Scientist: The target is butyrophilin 3 from Cypriniformes: MKFICVTLLIISGITDSRSEQYKVVGPTDPVFAAAGEDVILPCSVKPNISVVDMRVEWFRPDLKDSQVHLYDDHVDKYTDQIQSYRGRTELNNQELQRGNASLKLSSVRVSDEGRYKCFIQSKYQYDDTTVNVSVEGE

The starting design is a 77-residue minibinder: SREERQREDRERLRRELFEDPKLQRLIREGDVEGGLLYITAFVMRNGKEDDKEYKDRVIREFKEEFLRRAIEYALSQ

In silico complex, binder last:
């Protein structure tokens, strides 16, 4: 039993390179949002394959506790979400079937301005894209 | 320099990852697929250096170390 488990661990590590090919794409220009309004942060995969079985994570790489939104194991998970984002983030689960992982950010604040990453991971590969958000006024 | 920042980032990530209780649990459970996925997400979320080639290399190195530790644990049981 233990020897078989060790063998499977080695084989799994060696065969890690097989994957369905996709790229994560987002806007080239900043996304503008007005404070107090809702905004969509665009993110999708090409080709437009389903990402329902994948990990979709939005985060702010410049923050220490960086997680904005996590979808994993077919559900949204909030355990590690930055507190200030609680209740303000939503993925459209129907759109995940079409490869659309765009994030709805509600009641935008000036502090939401900055660099975001949309990270999408399957069993075999991963990719991300950067979305820059500019927040106007109060 | 970039090389020094990358080395410092890698050393910090390695320490934080392999002291992380969730990864330690994945090692003890022999959850290879879960551990490999967790490592990638951890590096992408917590890395300070945004060079793709660098991140891919770090992820590969950490996956190899995870596998060694999981094998060592399994053999010790």
């Amino acid at each position: 039993m233990k020897f078989i488990c060790v063998t499977l661990l080695i084989i799994s590590g060696i065969t890690d390179s097989r994957s369905e090919q996709y790229k994560v794409v987002g806007p080239t220009d900043p996304v503008f949002a007005a404070a107090g309004e809702d905004v969509i942060l665009p993110c999708s995969v090409k080709p437009n394959i389903s990402v329902v079985d994948m990990r979709v994570e939005w985060f702010r790489p410049d923050l220490k506790d960086s997680q904005v939104h996590l979808y994993d194991d077919h559900v949204d998970k909030y355990t590690d979400q930055i507190q200030s984002y609680r209740g303000r983030t939503e993925l459209n689960n129907q759109e995940l079937q079409r490869g659309n992982a765009s994030l709805k950010l509600s009641s935008v604040r000036v502090s939401d301005e900055g660099r975001y990453k949309c990270f999408i991971q399957s069993k075999y590969q991963y990719d991300d894209t950067t979305v820059n958000v500019s927040v106007e006024g109060e | 320099s970039r090389e020094e920042r990358q080395r410092e980032d890698r050393e910090r990530l390695r320490r934080e990852l392999f002291e992380d209780p969730k990864l330690q649990r994945l090692i003890r459970e022999g959850d290879v697929e879960g551990g490999l996925l967790y490592i990638t997400a951890f590096v992408m979320r917590n890395g300070k250096e945004d060079d793709k080639e660098y991140k891919d290399r770090v992820i590969r190195e950490f996956k190899e170390e995870f596998l060694r530790r999981a094998i060592e644990y399994a053999l010790s049981q």

Where do they meet?

Colleague: The binder's third and fourth helices lie against target strands bearing Phe119, Gln121 and Tyr126, flanked by charged residues such as Arg55, Glu57, Arg115 and Lys117. All structures and binding outcomes here are predictions from modelled interfaces, not measurements. Each step is compared with the best design so far, the reference.

Scientist: Binder Asp56, in helix 4, hydrogen-bonds to target Tyr126. What does D56L do?

Colleague: The modelled interaction gets far weaker, and no reliable pose emerges. Leucine cannot form that hydrogen bond, which may help position the helix.

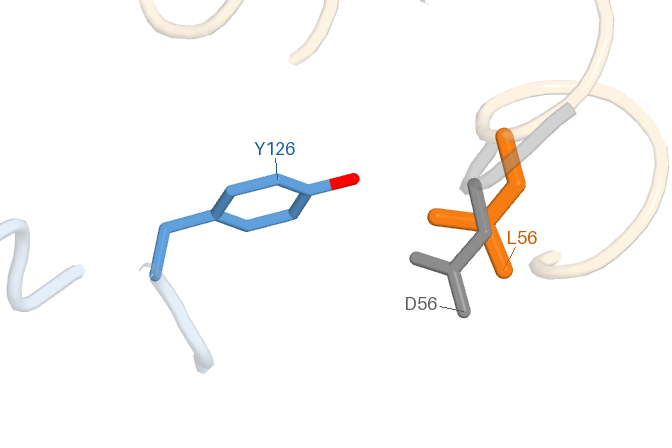
D56L beside target Tyr126, with the old side chain gray, the new one orange and target residues blue. The close-ups each come from a single predicted structure, whose polar contacts are dashed; some don't hold up in repeat predictions, and the text doesn't count them.

Scientist: Binder Leu37, in helix 3, rests against target Gln121 and hydrogen-bonds to it through the backbone. What about L37R?

Colleague: It ranks worse. Arginine keeps the backbone bond and forms a salt bridge with target Asp72, but loses the packing, which apparently matters more.

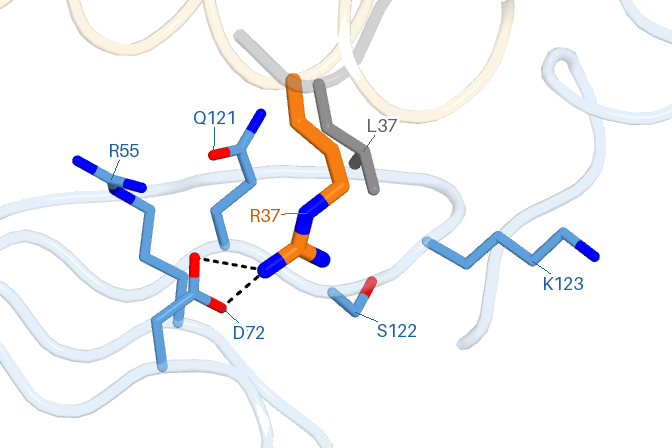
L37R with target Arg55, Asp72, Gln121 and Lys123.

Scientist: Binder Leu67, in helix 4, only grazes target Leu9. And L67F?

Colleague: It is predicted to be harmless. The ring settles against target Leu8 and Leu9 without benefit, so the reference stays.

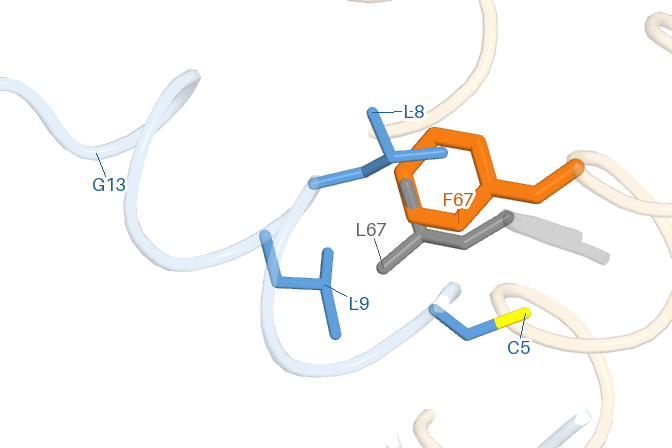
L67F near target Leu8 and Leu9.

Scientist: S76G changes a serine near the binder's end that has no lasting target contact. What happens?

Colleague: The ranking holds about level. The pose shifts, but glycine finds no steady partner either, and serine stays.

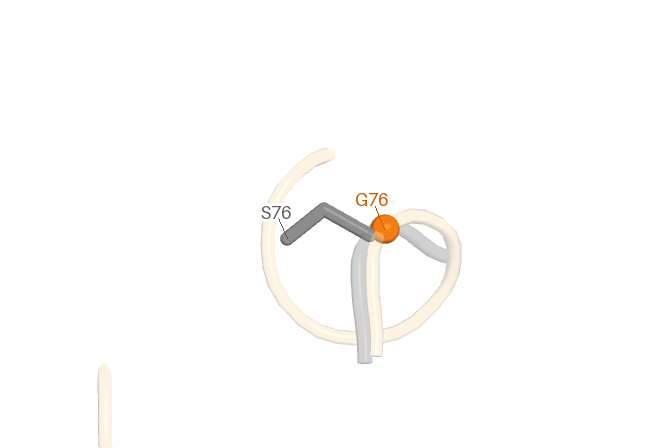
S76G, with the old binder laid onto the new pose and no target residue close enough to draw.

Scientist: Binder Arg45, in helix 3, forms a salt bridge with target Glu57 but lies near the positive target Arg55. How does R45K fare?

Colleague: The modelled interaction gets stronger, making this the reference. Lysine keeps the bridge, packs against target Glu57 and Phe59, and no longer crowds Arg55. That probably outweighs the packing lost between binder Glu33 and target Lys123, and between binder Thr40 and target Phe119.

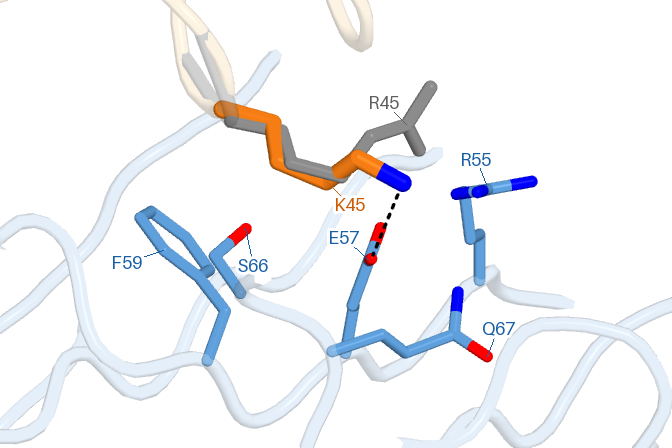
R45K with target Arg55, Glu57 and Phe59.

Scientist: Binder Thr40, in helix 3, now sits against target Gln121 and Tyr126. What comes of T40M?

Colleague: It ranks far worse. Methionine keeps both partners and reaches target Gln125, while binder Glu33 regains its packing. Those contacts don't explain the drop, but the longer side chain may fit poorly.

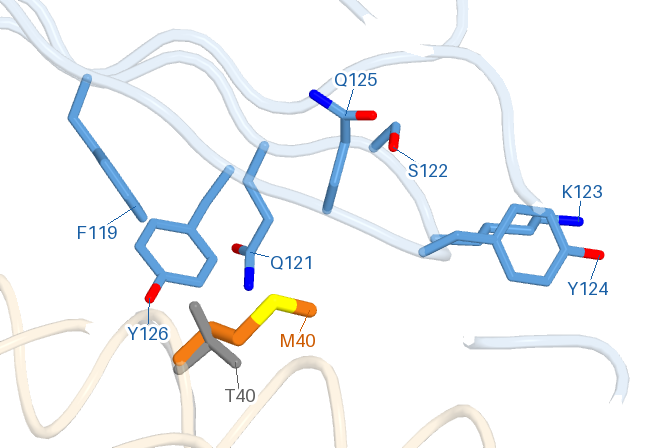
T40M among target Phe119, Gln121, Gln125 and Tyr126.

Scientist: Binder Lys45 pairs with target Glu57 and leans on Phe59. Suppose K45D reverses its charge?

Colleague: That is predicted to be harmful. Aspartate bridges to target Arg55 and gains a backbone hydrogen bond with Ser66, but it leaves Phe59 and puts negative charge beside Glu57. Binder Met44 also slips off target Tyr126. Pairing with Glu57 seems the better arrangement.

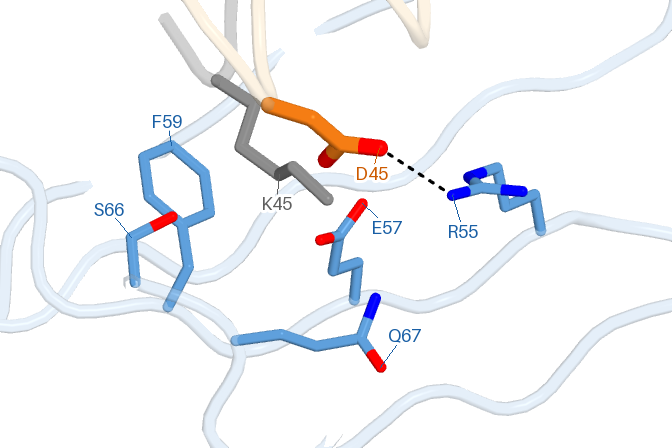
K45D with target Arg55, Glu57, Phe59 and Ser66.

Scientist: Binder Leu37 still has its packing and backbone bond with target Gln121. What does L37F bring?

Colleague: A better ranking and a new reference, which also carries Lys45. Phenylalanine keeps the bond and spreads across target Arg55, Gln121, Ser122 and Lys123. Long polar side chains have hydrocarbon stems, which likely suit a broad, flat ring.

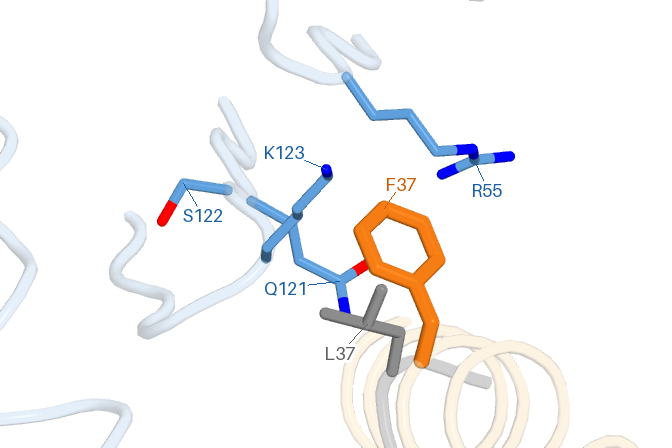
L37F against target Arg55, Gln121, Ser122 and Lys123.

Scientist: With Phe37 in place, binder Thr40 still touches target Gln121 and Tyr126. How does T40M do here?

Colleague: The modelled interaction gets much weaker. Methionine now reaches target Tyr124 alongside those partners, so a poor fit again seems likelier than a shortage of contacts.

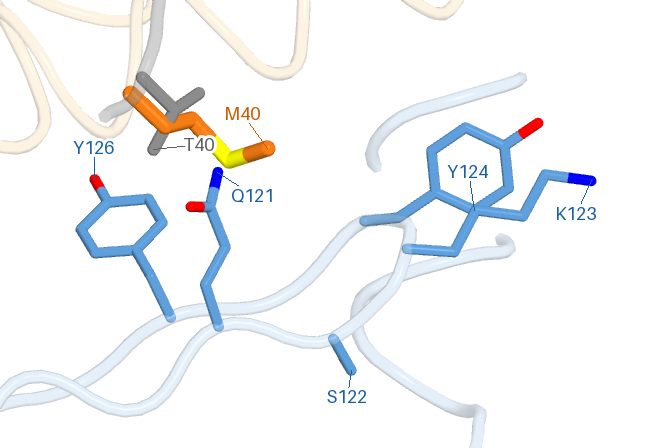
T40M with target Gln121, Tyr124 and Tyr126.

Scientist: And T40L, replacing that same threonine against target Gln121 and Tyr126?

Colleague: It is predicted to be very harmful, leaving no trustworthy pose. Leucine, like methionine, extends farther than threonine, which suggests limited room.

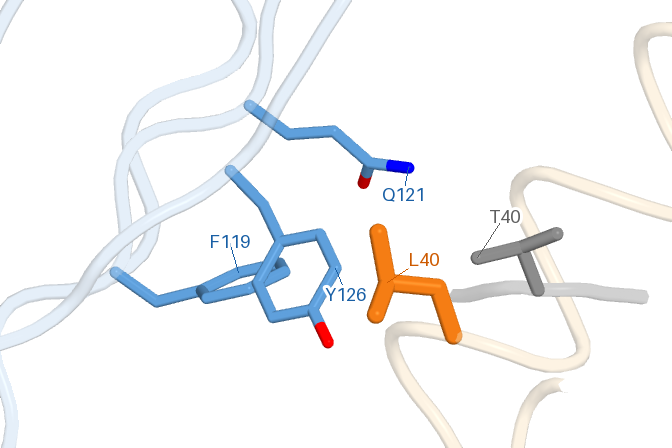
T40L with target Phe119, Gln121 and Tyr126.

Scientist: Binder Ala41, in helix 3, rests on target Phe119. What follows from A41G?

Colleague: The modelled interaction is essentially unchanged. Glycine only brushes target Phe119 and Gln121, while binder Asp56 gains packing on Tyr126. The methyl group seems dispensable, though the reference keeps it.

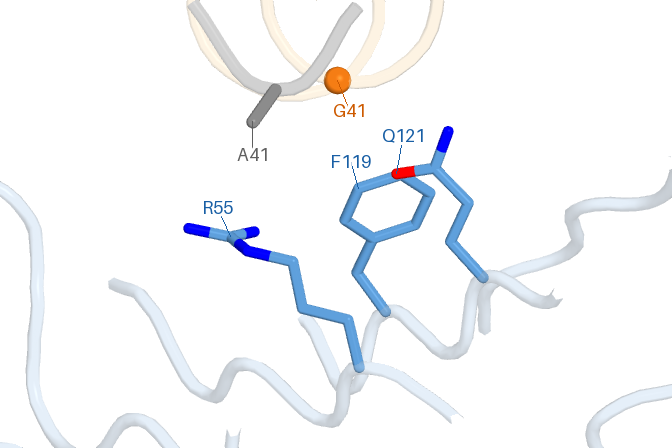
A41G near target Arg55, Phe119 and Gln121.

Scientist: What about T40V, again where binder Thr40 meets target Gln121 and Tyr126?

Colleague: It ranks better and joins Phe37 and Lys45 in the reference. The partners stay the same, although binder Phe37 loses target Ser122 and binder Asp50 now lies near the similarly charged target Asp128. Valine has threonine's branched shape with a methyl replacing the hydroxyl, so it probably adds nonpolar surface without needing more room.

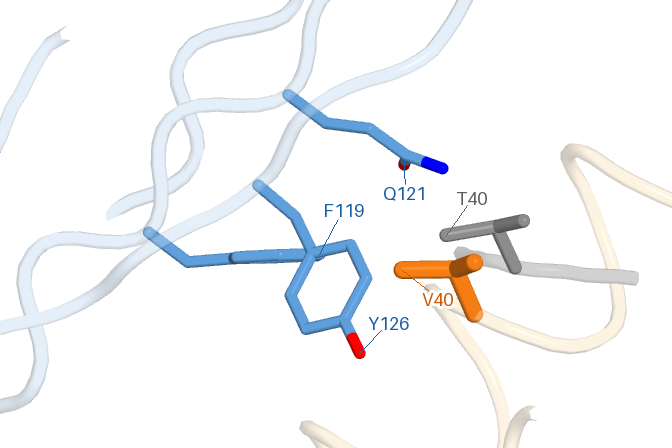
T40V with target Phe119, Gln121 and Tyr126.

Scientist: Binder Leu36, in helix 3, makes no consistent target contact. Does L36Q matter?

Colleague: It is predicted to be neutral and is not kept. Glutamine skims target Gly13, and binder Val32 and Leu75 pick up contacts along the target's N-terminal stretch, to no evident advantage.

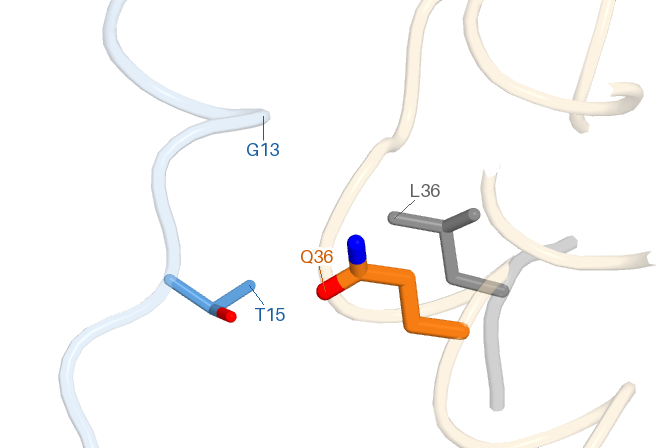
L36Q near target Gly13 and Thr15.

Scientist: Binder Asp50, in a loop, forms salt bridges with target Arg115 and Lys117 while sitting near Asp128. And D50E?

Colleague: The ranking hardly moves, so aspartate stays. Glutamate keeps the bridges and avoids Asp128. Either acid seems able to serve this positive patch.

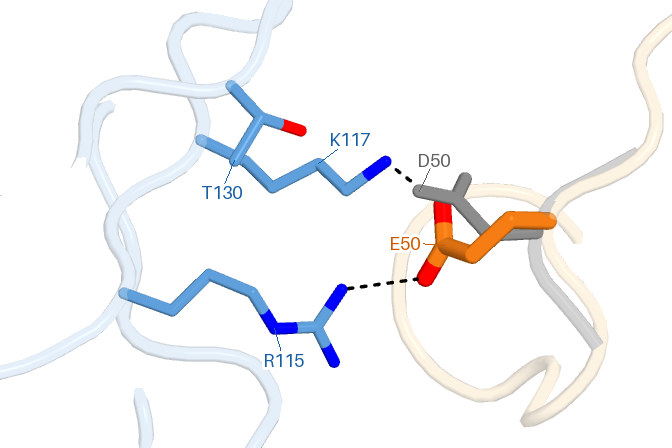
D50E with target Arg115, Lys117 and Thr130.

Scientist: Binder Ala74, in helix 4, has no stable target partner. What does A74L change?

Colleague: The modelled interaction stays about the same, as does the reference. Leucine finds no partner either, though binder Ile71 gains packing on target Leu9.

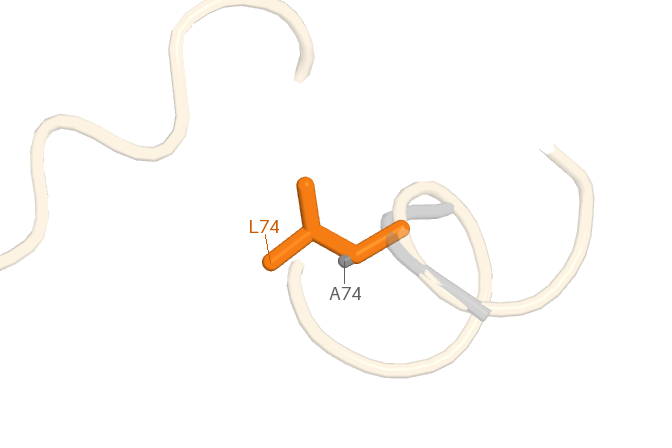
A74L, with the old binder laid onto the new pose and no target residue near enough to show.

Scientist: Binder Ile59, in helix 4, lies against target Tyr126. How does I59L turn out?

Colleague: It ranks far worse. Leucine still touches Tyr126, but the pose shifts, and binder Ala41, Met44 and Lys45 lose their packing on target Phe119, Asp128 and Phe59, respectively. Isoleucine's branching may set the register of the wider interface.

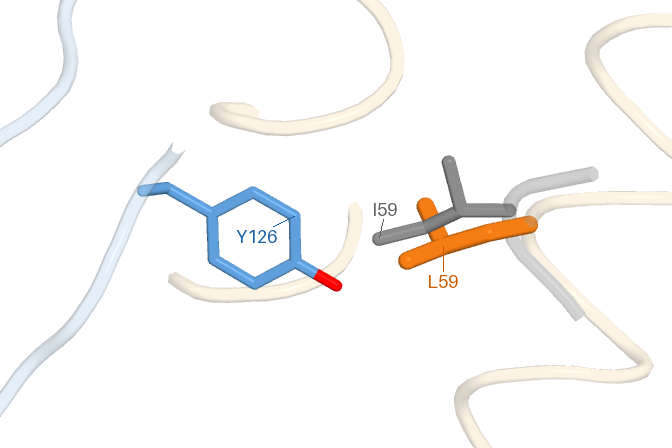
I59L beside target Tyr126.

Scientist: Binder Lys55, in helix 4, forms a salt bridge with target Asp128, close to the positive target Lys117. What about K55Y?

Colleague: The modelled interaction gets far weaker. Tyrosine gives up the bridge and merely grazes target Tyr126, and binder Ala41, Met44 and Lys45 lose the same packing as in the previous step. The bridge probably steadies its surroundings.

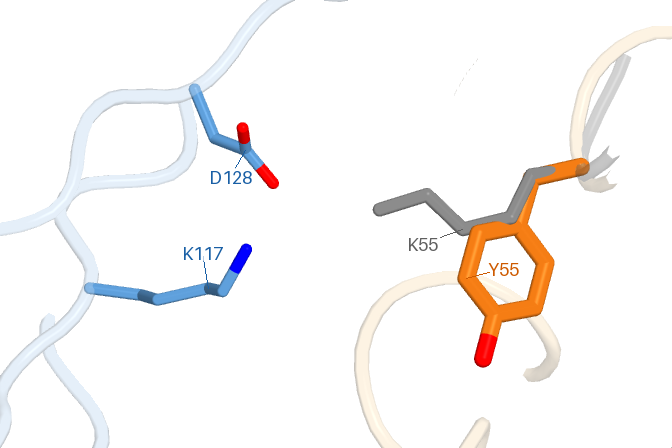
K55Y with target Lys117 and Asp128.

Scientist: Binder Phe37 covers target Arg55, Gln121 and Lys123, with its backbone bonded to Gln121. What does F37T do?

Colleague: It is predicted to be harmful. Only the backbone bond survives. Every residue tried here makes that bond, so side-chain packing likely separates them.

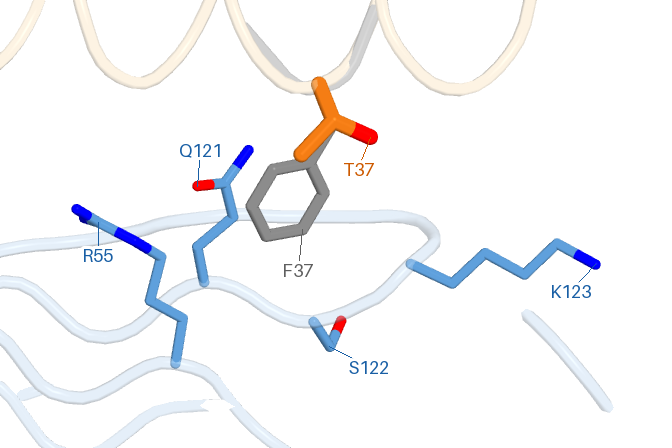
F37T with target Arg55, Gln121, Ser122 and Lys123.

Scientist: Which design comes out best overall?

Colleague: The one carrying R45K, L37F and T40V, which ranks far better than the start and has a confidently predicted interface: SREERQREDRERLRRELFEDPKLQRLIREGDVEGGLFYIVAFVMKNGKEDDKEYKDRVIREFKEEFLRRAIEYALSQ

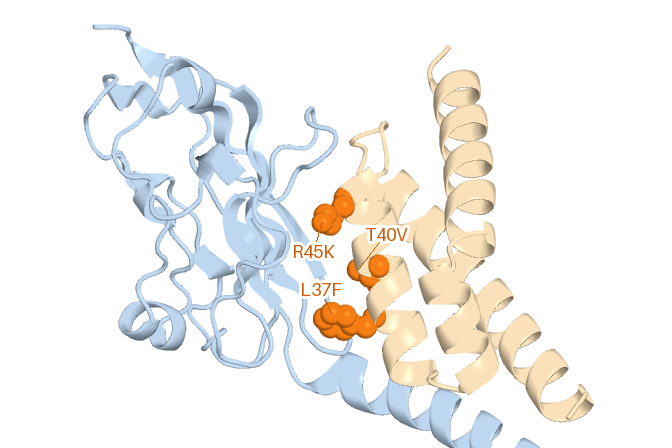
The final complex, with the target pale blue, the binder pale orange and side chains that differ from the start as orange spheres.

Scientist: So what does this target want from a binder?

Colleague: The predictions favor closely fitted packing around target Gln121 and Tyr126. On the binder, that means an aromatic ring at 37, a small branched nonpolar residue at 40, isoleucine at 59 and a hydrogen-bonding aspartate at 56. Binder Met44 also covers target Phe119, Tyr126 and Asp128, though no step tests it.

Around that center, they favor matched charges: binder Lys45 for target Glu57, binder Lys55 for target Asp128, and an acid at binder position 50 for target Arg115 and Lys117.

They disfavor longer side chains at binder position 40, arginine or threonine at 37, an acid at 45, leucine at 56 or 59, and tyrosine at 55. The edits at 36, 41, 67, 74 and 76 make little predicted difference, even when they add contacts with the target's N-terminal stretch.